# Reading a designed interface on an ACB domain-containing protein, one mutant at a time

The target is an ACB domain-containing protein from Spiruromorpha; the sequence shown may be only one domain of it.

Target sequence: MNFDIAAEEMRRLDGEPNENEKLQLYGLYKQAIHGDIPSIEDYPKPSDNNQWNLRKYNAWIRNKGKDRQQCEEEYVQIAEEMIKKYGRKIIRCKWNSEVWTVDY

Starting binder: MKEFIFEIKLDDNSKIIVKVFRKGKDAVWIFLLFRKEGNKWKLIAQMTEVINKFIIDLYDDDEEYLEKIAKEIVKEQKEEIKELLEKQ

Folding the sequences together gives this model.
Amino acid sequence: MNFDIAAEEMRRLDGEPNENEKLQLYGLYKQAIHGDIPSIEDYPKPSDNNQWNLRKYNAWIRNKGKDRQQCEEEYVQIAEEMIKKYGRKIIRCKWNSEVWTVDY
Amino acid sequence: MKEFIFEIKLDDNSKIIVKVFRKGKDAVWIFLLFRKEGNKWKLIAQMTEVINKFIIDLYDDDEEYLEKIAKEIVKEQKEEIKELLEKQ
Repeated sequence: MNFDIAAEEMRRLDGEPNENEKLQLYGLYKQAIHGDIPSIEDYPKPSDNNQWNLRKYNAWIRNKGKDRQQCEEEYVQIAEEMIKKYGRKIIRCKWNSEVWTVDY
Repeated sequence: MKEFIFEIKLDDNSKIIVKVFRKGKDAVWIFLLFRKEGNKWKLIAQMTEVINKFIIDLYDDDEEYLEKIAKEIVKEQKEEIKELLEKQ
């Protein structure tokens, strides 16, 4: 499974990962796609009152210095573990053509 | 609380508007298929996909990721979208 597919497959997990698992995926994804977290001047640290965003900020920093290939490989390994642990739900999407006409 | 809106251009005469928002433990992703008829865009179909809320919880600060997911869903649906666009 390549990185792009792994990232897209996370939406199909048949369960919610715990906080550690979510933050590992997030930090590796941000480092892989965006590189090192920008300086504090360009990307201010969240306030202590916003613990969730602070944990996300720190998860990105944890991966600082890793190159893209390393982040993608680690991400895929974790994503495969998540699929084994939680399984994938079957998503059945159906288009409904009985809709109102909307003029633009 | 926050709603994300993306436009995915299929060609000069068709597009999809994607709306993403939270509902309970889920993220609701609404896909609105539009076809250009004369000078107007006509809504011809819609689809809803429910995705685990944790995707928005993680990536509400990365609209590029959310748009990537929307585009992949559209890609998975390309044959059905083509059939809808070919209806009179």

Every structure and effect described here is computed by a prediction model, not measured, and real binding may differ.

## 1. Positions 31 and 76

The parent, meaning the best design so far, is for now the starting binder. Its Phe31, on the third strand, packs on the target's Trp95, and its Glu76, on the second helix, forms salt bridges with the target's Arg11 and Arg12. The mutant has tryptophan in place of Phe31 and lysine in place of Glu76. Where would you place it relative to the parent in predicted binding?

Behind it, says the model. Trp31 still packs on Trp95, while Lys76 turns to the target's Glu8 and Glu9. Reversing the charge probably trades one set of partners for another, with no clear net gain.

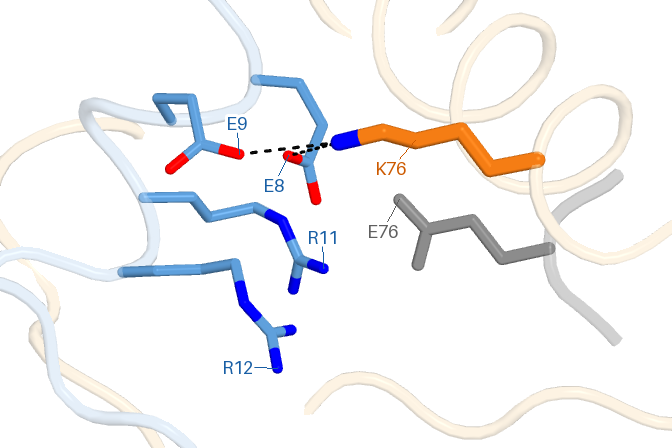
Close-up of lysine in place of Glu76, with the old side chain gray, the new one orange and the target's Glu8, Glu9, Arg11 and Arg12 blue. Only one of the repeated predictions is pictured each time, with dashes for its possible hydrogen bonds; the text counts only contacts that most of the models share.

## 2. Positions 57 and 76

The parent is unchanged. Asp57, on the first helix, makes backbone hydrogen bonds to the target's Trp52 and Lys56, though its acid sits near the target's Glu16. Glu76 bridges Arg11 and Arg12. Now put glutamate in place of Asp57 and tyrosine in place of Glu76. Does the mutant gain or lose predicted affinity?

It is predicted to lose affinity. Glu57 only grazes Trp52 and Lys56, and Tyr76 finds no lasting partner on the target. Tyrosine carries no charge to answer the two arginines, which may be part of the cost.

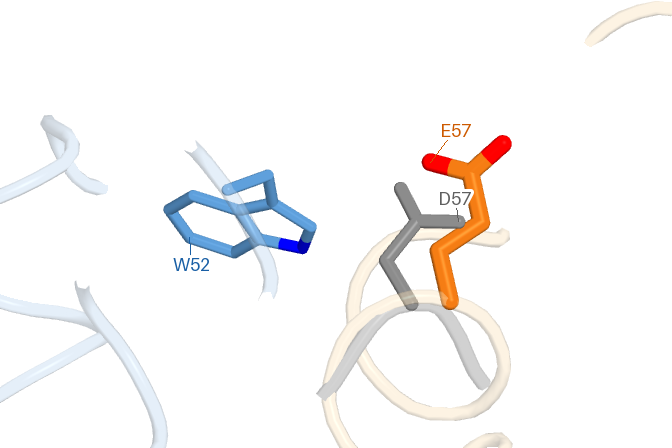
Close-up of glutamate in place of Asp57, with the target's Trp52.

## 3. Positions 68 and 76

Lys68, on the second helix of the same parent, forms salt bridges with the target's Asp4 and Glu8. One mutation puts aspartate in its place; the other puts arginine in place of Glu76, the partner of Arg11 and Arg12. What is your verdict: a help, a hindrance or neither?

A hindrance, by prediction. Asp68 holds no stable contact, whereas Arg76 bridges Glu8 but lies close to Arg12, a like charge. An acid at 68 probably suits this acidic corner of the target poorly.

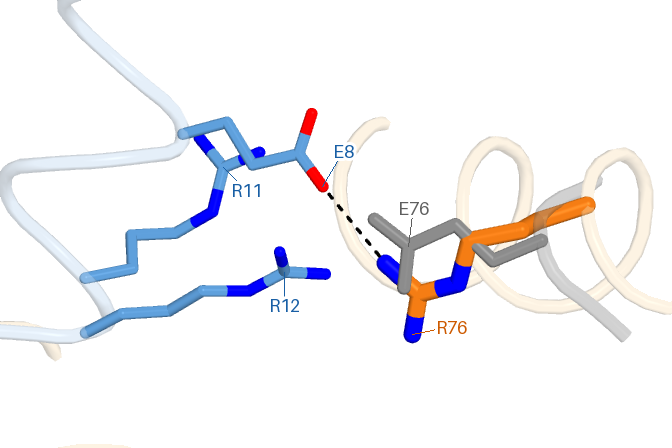
Close-up of arginine in place of Glu76, with the target's Glu8, Arg11 and Arg12.

## 4. Positions 43 and 64

Still with the starting binder as parent, look at Leu43, on the fourth strand, which packs on the target's Val99. Glu64, on the second helix, only grazes the target's His34. Would glutamate in place of Leu43, together with arginine in place of Glu64, be a step backward?

Yes, predicted binding worsens. Arg64 now packs on the target's Ile33, but Glu43 touches nothing consistently. A charged side chain is likely a poor match for nonpolar Val99.

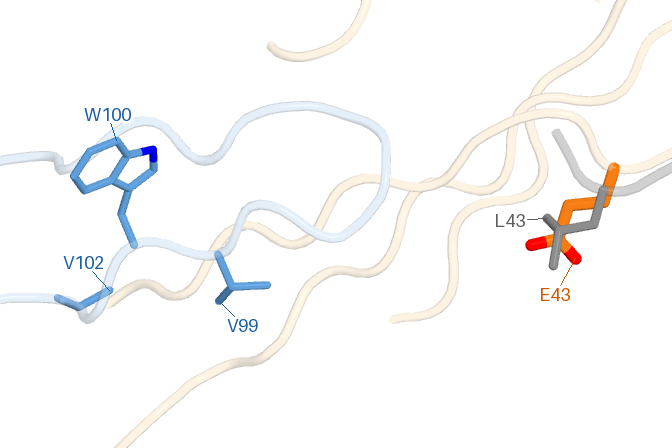
Close-up of glutamate in place of Leu43, with the target's Val99, Trp100 and Val102.

## 5. Positions 58 and 80

In the same parent, Leu58 on the first helix packs on the target's Lys22, Tyr26 and Trp52, and its backbone hydrogen-bonds to Lys56. Glu80, on the second helix, makes slight contact with Trp95. Is phenylalanine in place of Leu58, with histidine in place of Glu80, likely to strengthen binding?

No, the model expects it to be much weaker. Phe58 keeps all those contacts and adds the target's Leu23, and His80 changes little. Elsewhere, the binder's Phe34 loses the target's Tyr104 and its Phe54 loses Glu16. These shifts don't explain so large a drop.

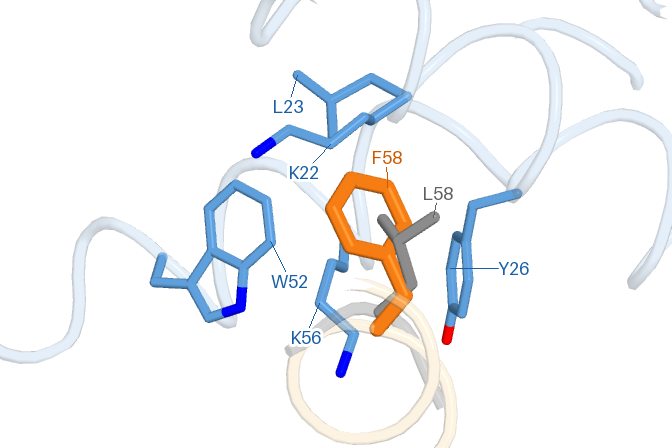
Close-up of phenylalanine in place of Leu58, with the target's Lys22, Leu23, Tyr26, Trp52 and Lys56.

## 6. Positions 62 and 76

Asp62 sits in the loop between the parent's helices, where it forms a salt bridge with the target's Lys30 and a hydrogen bond to His34. Glu76 still bridges Arg11 and Arg12. With tyrosine in place of Asp62 and asparagine in place of Glu76, is the mutant worse than the parent?

Yes, and by a wide margin in the prediction. Tyr62 settles against nothing on the target, and Asn76 manages a hydrogen bond to Glu8. Both mutations remove a negative charge that faced basic residues, a plausible reason for the loss.

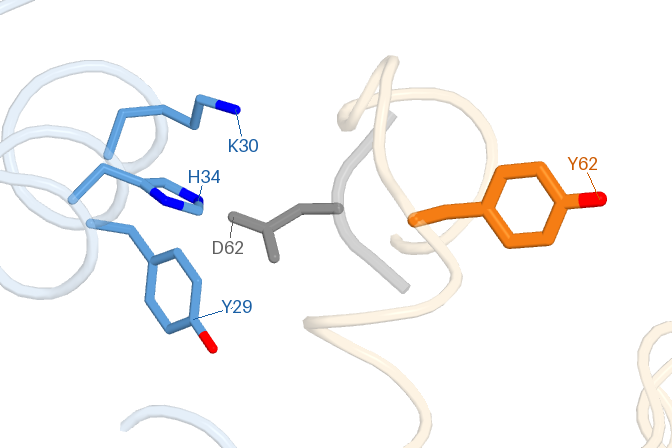
Close-up of tyrosine in place of Asp62, with the target's Tyr29, Lys30 and His34.

## 7. Positions 47 and 57

The starting binder remains the parent. Met47, on the fourth strand, packs on the target's Cys93, Lys94 and Trp95; Asp57 holds its backbone bonds to Trp52 and Lys56. Where does the mutant with tryptophan in place of Met47 and glutamate in place of Asp57 stand?

Behind the parent, by prediction. Glu57 keeps the backbone bonds and gains a salt bridge with the target's Lys22. Trp47 keeps Cys93 and Trp95, but the binder's Phe31 and Leu33 lose their packing on Trp95. The bulkier tryptophan may disturb these neighbours.

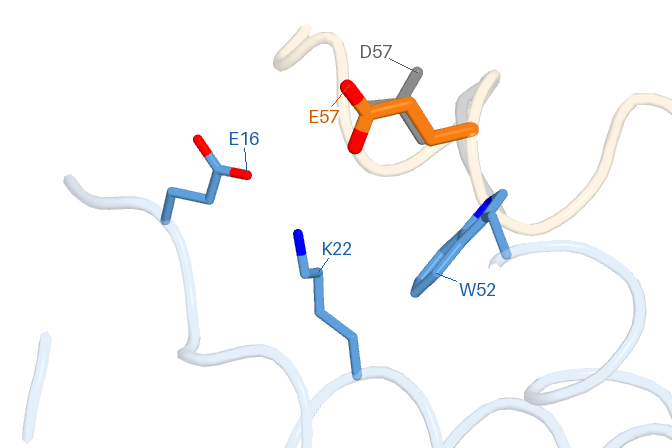
Close-up of glutamate in place of Asp57, with the target's Glu16, Lys22 and Trp52.

## 8. Positions 57 and 60

Against the same parent, glutamate again replaces Asp57, this time with tyrosine in place of Asp60, a loop residue that forms a salt bridge with the target's Lys56. Does predicted affinity rise or fall?

It falls. Glu57 pairs with Lys22 and packs on Trp52, yet keeps only one of its two backbone bonds. Tyr60 hydrogen-bonds to the target's Asn53 but, being uncharged, cannot replace the salt bridge with Lys56, a likely contributor.

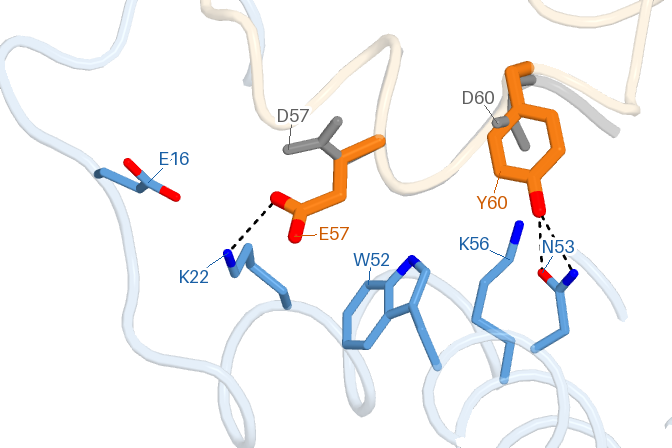
Close-up of glutamate in place of Asp57 and tyrosine in place of Asp60, with the target's Glu16, Lys22, Trp52, Asn53 and Lys56.

## 9. Positions 54 and 76

Phe54, at the start of the parent's first helix, packs on the target's Glu16, Pro17 and Lys22. Consider tryptophan in its place, with arginine in place of Glu76, the residue bridging Arg11 and Arg12. Help, hindrance or neither?

A help, the model predicts. Trp54 keeps its contacts and adds the target's Met10, while Arg76 bridges Glu8 and Glu9 despite nearby Arg12. The larger aromatic surface may contribute, but the two effects can't be separated. Both mutations carry forward, and this mutant becomes the parent.

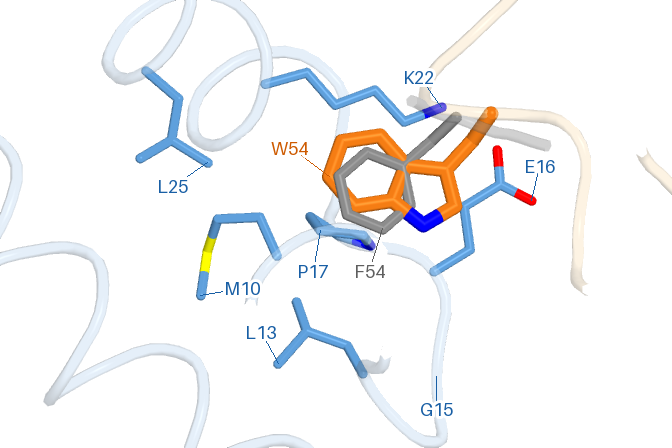
Close-up of tryptophan in place of Phe54, with the target's Met10, Leu13, Gly15, Glu16, Pro17, Lys22 and Leu25.

## 10. Positions 31 and 62

In the new parent, Phe31 still packs on Trp95, and Asp62 still pairs with Lys30 and hydrogen-bonds to His34. Would tyrosine in place of Phe31 and glutamate in place of Asp62 be a step backward?

Yes, predicted binding worsens. Yet Tyr31 stays on Trp95, and Glu62 keeps both polar partners while packing on Tyr29 as well. The contacts don't explain the loss.

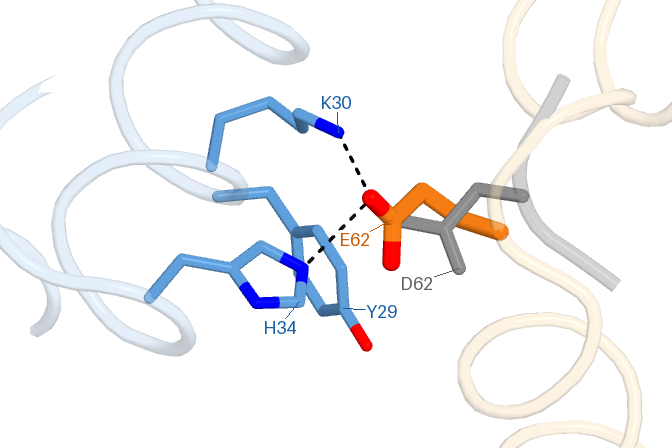
Close-up of glutamate in place of Asp62, with the target's Tyr29, Lys30 and His34.

## 11. Positions 77 and 84

Two residues on the parent's second helix meet the target's Trp95: Gln77 by a hydrogen bond, Leu84 by packing. Is leucine in place of Gln77, plus methionine in place of Leu84, likely to strengthen binding?

No, it is predicted to be far weaker. The model can't place this mutant on the target with confidence, so there are no new contacts to interpret. Losing the polar group at 77 may matter, but that remains a guess.

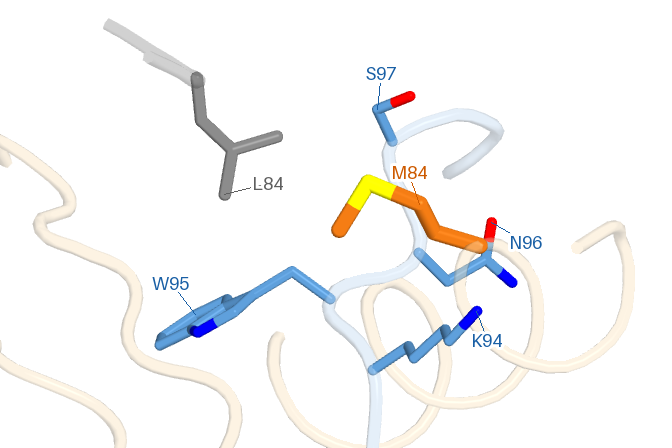
Close-up of methionine in place of Leu84, the mutant laid onto the earlier design's pose, with the target's Lys94, Trp95, Asn96 and Ser97.

## 12. Positions 59 and 76

Tyr59, near the end of the parent's first helix, packs on the target's Tyr26 and Tyr29. Arg76 now bridges Glu8 and Glu9. Is the mutant with serine in place of Tyr59 and tyrosine in place of Arg76 worse than the parent?

Yes, much worse by prediction, and again no trustworthy placement emerges. Serine offers no ring to pack on the two tyrosines, and tyrosine no charge for the two glutamates; either loss could contribute.

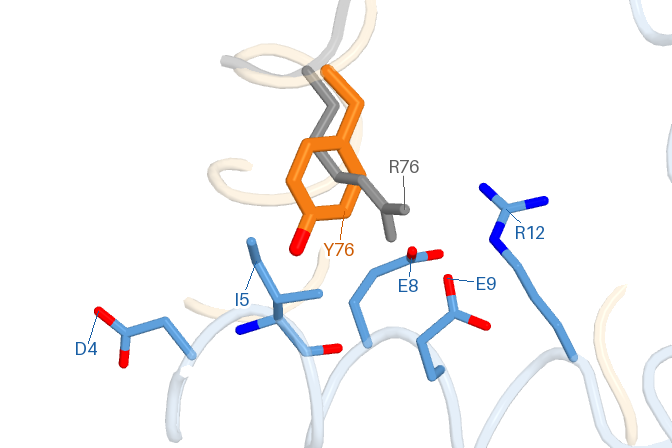
Close-up of tyrosine in place of Arg76, the mutant laid onto the earlier design's pose, with the target's Asp4, Ile5, Glu8, Glu9 and Arg12.

## 13. Positions 34 and 61

Phe34, on the parent's third strand, packs on the target's Tyr104. Asp61, in the loop, contacts Tyr26 and forms a salt bridge with Lys56. Where would histidine in place of Phe34 and proline in place of Asp61 leave the binder?

Far behind the parent, in the model's view. The whole pose shifts, and neither new residue keeps a stable hold on the target. Proline has no charge to offer Lys56, one probable loss among several.

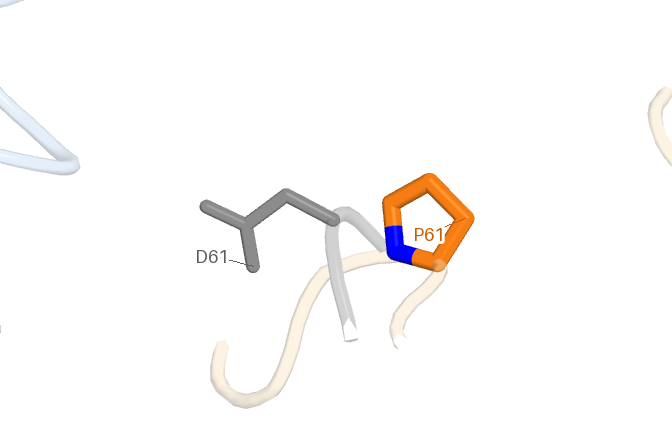
Close-up of proline in place of Asp61, the old binder laid onto the new pose, with no target residue close enough to be drawn.

## 14. Positions 84 and 88

The parent's Leu84 packs on Trp95, while Gln88, at the chain's end, just brushes the target's Ser97. Does isoleucine in place of Leu84, with methionine in place of Gln88, gain or lose affinity?

Neither; predicted affinity is about the same. Ile84 still packs on Trp95 and Met88 packs on Ser97. Isoleucine is as nonpolar as leucine, which may be why the swap is tolerated. The parent stays as it was.

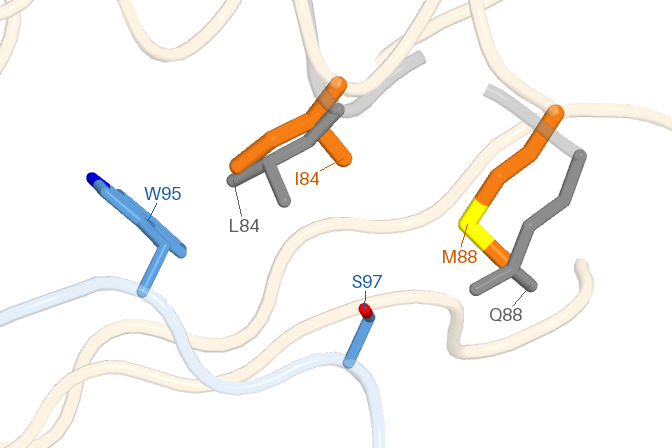
Close-up of isoleucine in place of Leu84 and methionine in place of Gln88, with the target's Trp95 and Ser97.

## 15. Positions 59 and 69

Tyr59 still packs on Tyr26 and Tyr29 in the parent, and Ile69, on the second helix, packs on the target's Ala7 and Glu8. What is your verdict on histidine in place of Tyr59 with valine in place of Ile69?

A help, by prediction. His59 keeps Tyr29 but gives up Tyr26, and Val69 makes only light contact. Nearby, the binder's Lys68 gains the target's Phe3 and its Glu72 gains Ile5. Smaller side chains may allow this, though the contacts don't settle it. Both mutations carry forward into a new parent.

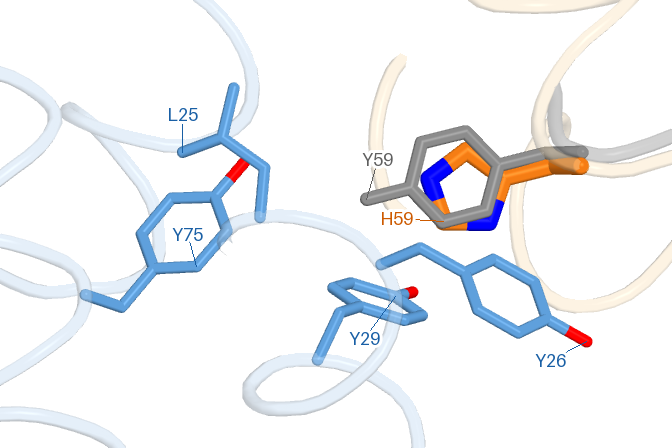
Close-up of histidine in place of Tyr59, with the target's Leu25, Tyr26, Tyr29 and Tyr75.

## 16. Positions 46 and 72

The new parent's Gln46, on the fourth strand, shares a backbone-to-backbone hydrogen bond with the target's Asn96. Glu72, on the second helix, packs on Asp4, Ile5 and Glu8, although Asp4 carries a like charge. Would isoleucine in place of Gln46 and glutamine in place of Glu72 be a step backward?

Yes, predicted binding worsens. Ile46 keeps the backbone bond and adds Val99; Gln72 keeps its packing and sheds the like charge. On paper both look favorable, so the contacts leave the result unexplained.

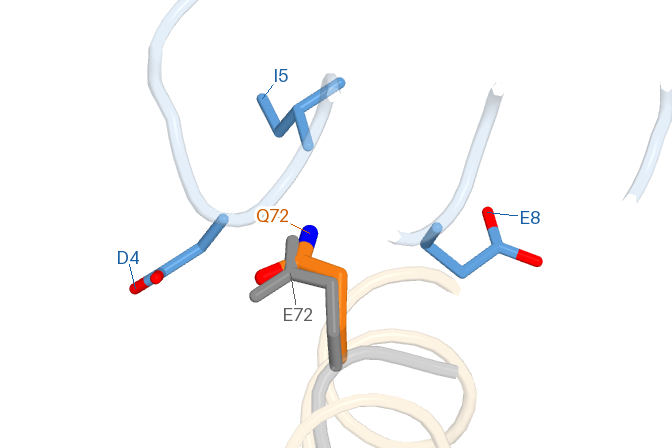
Close-up of glutamine in place of Glu72, with the target's Asp4, Ile5 and Glu8.

## 17. Positions 43 and 66

In this parent, Leu43 makes only light contact with the target's Trp100 and Tyr104, and Leu66, on the second helix, doesn't touch the target. Is alanine in place of Leu43, with aspartate in place of Leu66, likely to strengthen binding?

No, the model expects it to be far weaker, with no reliable placement. Since Leu66 has no target contact, a charge there may upset the binder itself, but this is only an inference.

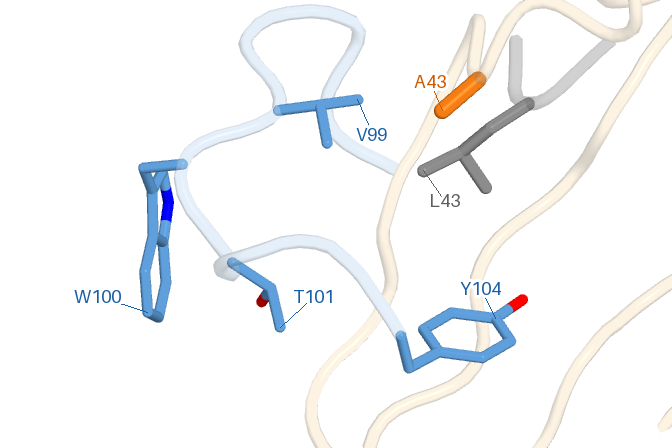
Close-up of alanine in place of Leu43, with the target's Val99, Trp100, Thr101 and Tyr104.

## What this target wants from a binder

The best design overall is the parent from mutant 15, carrying Trp54, His59, Val69 and Arg76. It is predicted to bind far better than the starting binder.

Final binder: MKEFIFEIKLDDNSKIIVKVFRKGKDAVWIFLLFRKEGNKWKLIAQMTEVINKWIIDLHDDDEEYLEKVAKEIVKRQKEEIKELLEKQ

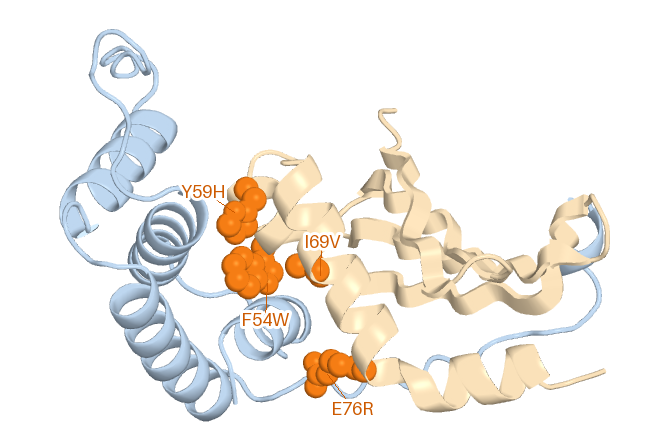
The whole final complex, target pale blue and binder pale orange, with the side chains that differ from the start as orange spheres.

The predictions favor a nonpolar face against the target's Trp95 and Tyr104, built from Phe31, Leu33, Phe34, Met47, Ile81 and Leu84. Isoleucine seems acceptable at 84, but larger or more polar aromatics at 31, and tryptophan at 47, appear only in mutants that fall behind. Leucine is the safer choice at 43 and 58.

At 54, a broad aromatic looks useful against Met10, Pro17 and the neighbouring Glu16 and Lys22. At 59, histidine beside Tyr29 is favored and serine is not. Both gains came with a second mutation, so neither residue can claim full credit.

Charge should be matched locally. Acids at 60 and 62 face Lys56 and Lys30, and Glu49 faces Arg11 and Arg12. Lys68 pairs with Asp4, and Arg76 with Glu8 and Glu9. Position 76 depends on its company: arginine also appears in a losing mutant, beside Asp68. Uncharged replacements there fare poorly each time, always with another mutation present.

Finally, the predictions advise against lengthening Asp57 to glutamate, which falls behind in three different pairings, and against proline at 61. Keeping Gln77 and Glu72 is the cautious choice, since changes there were never tested alone.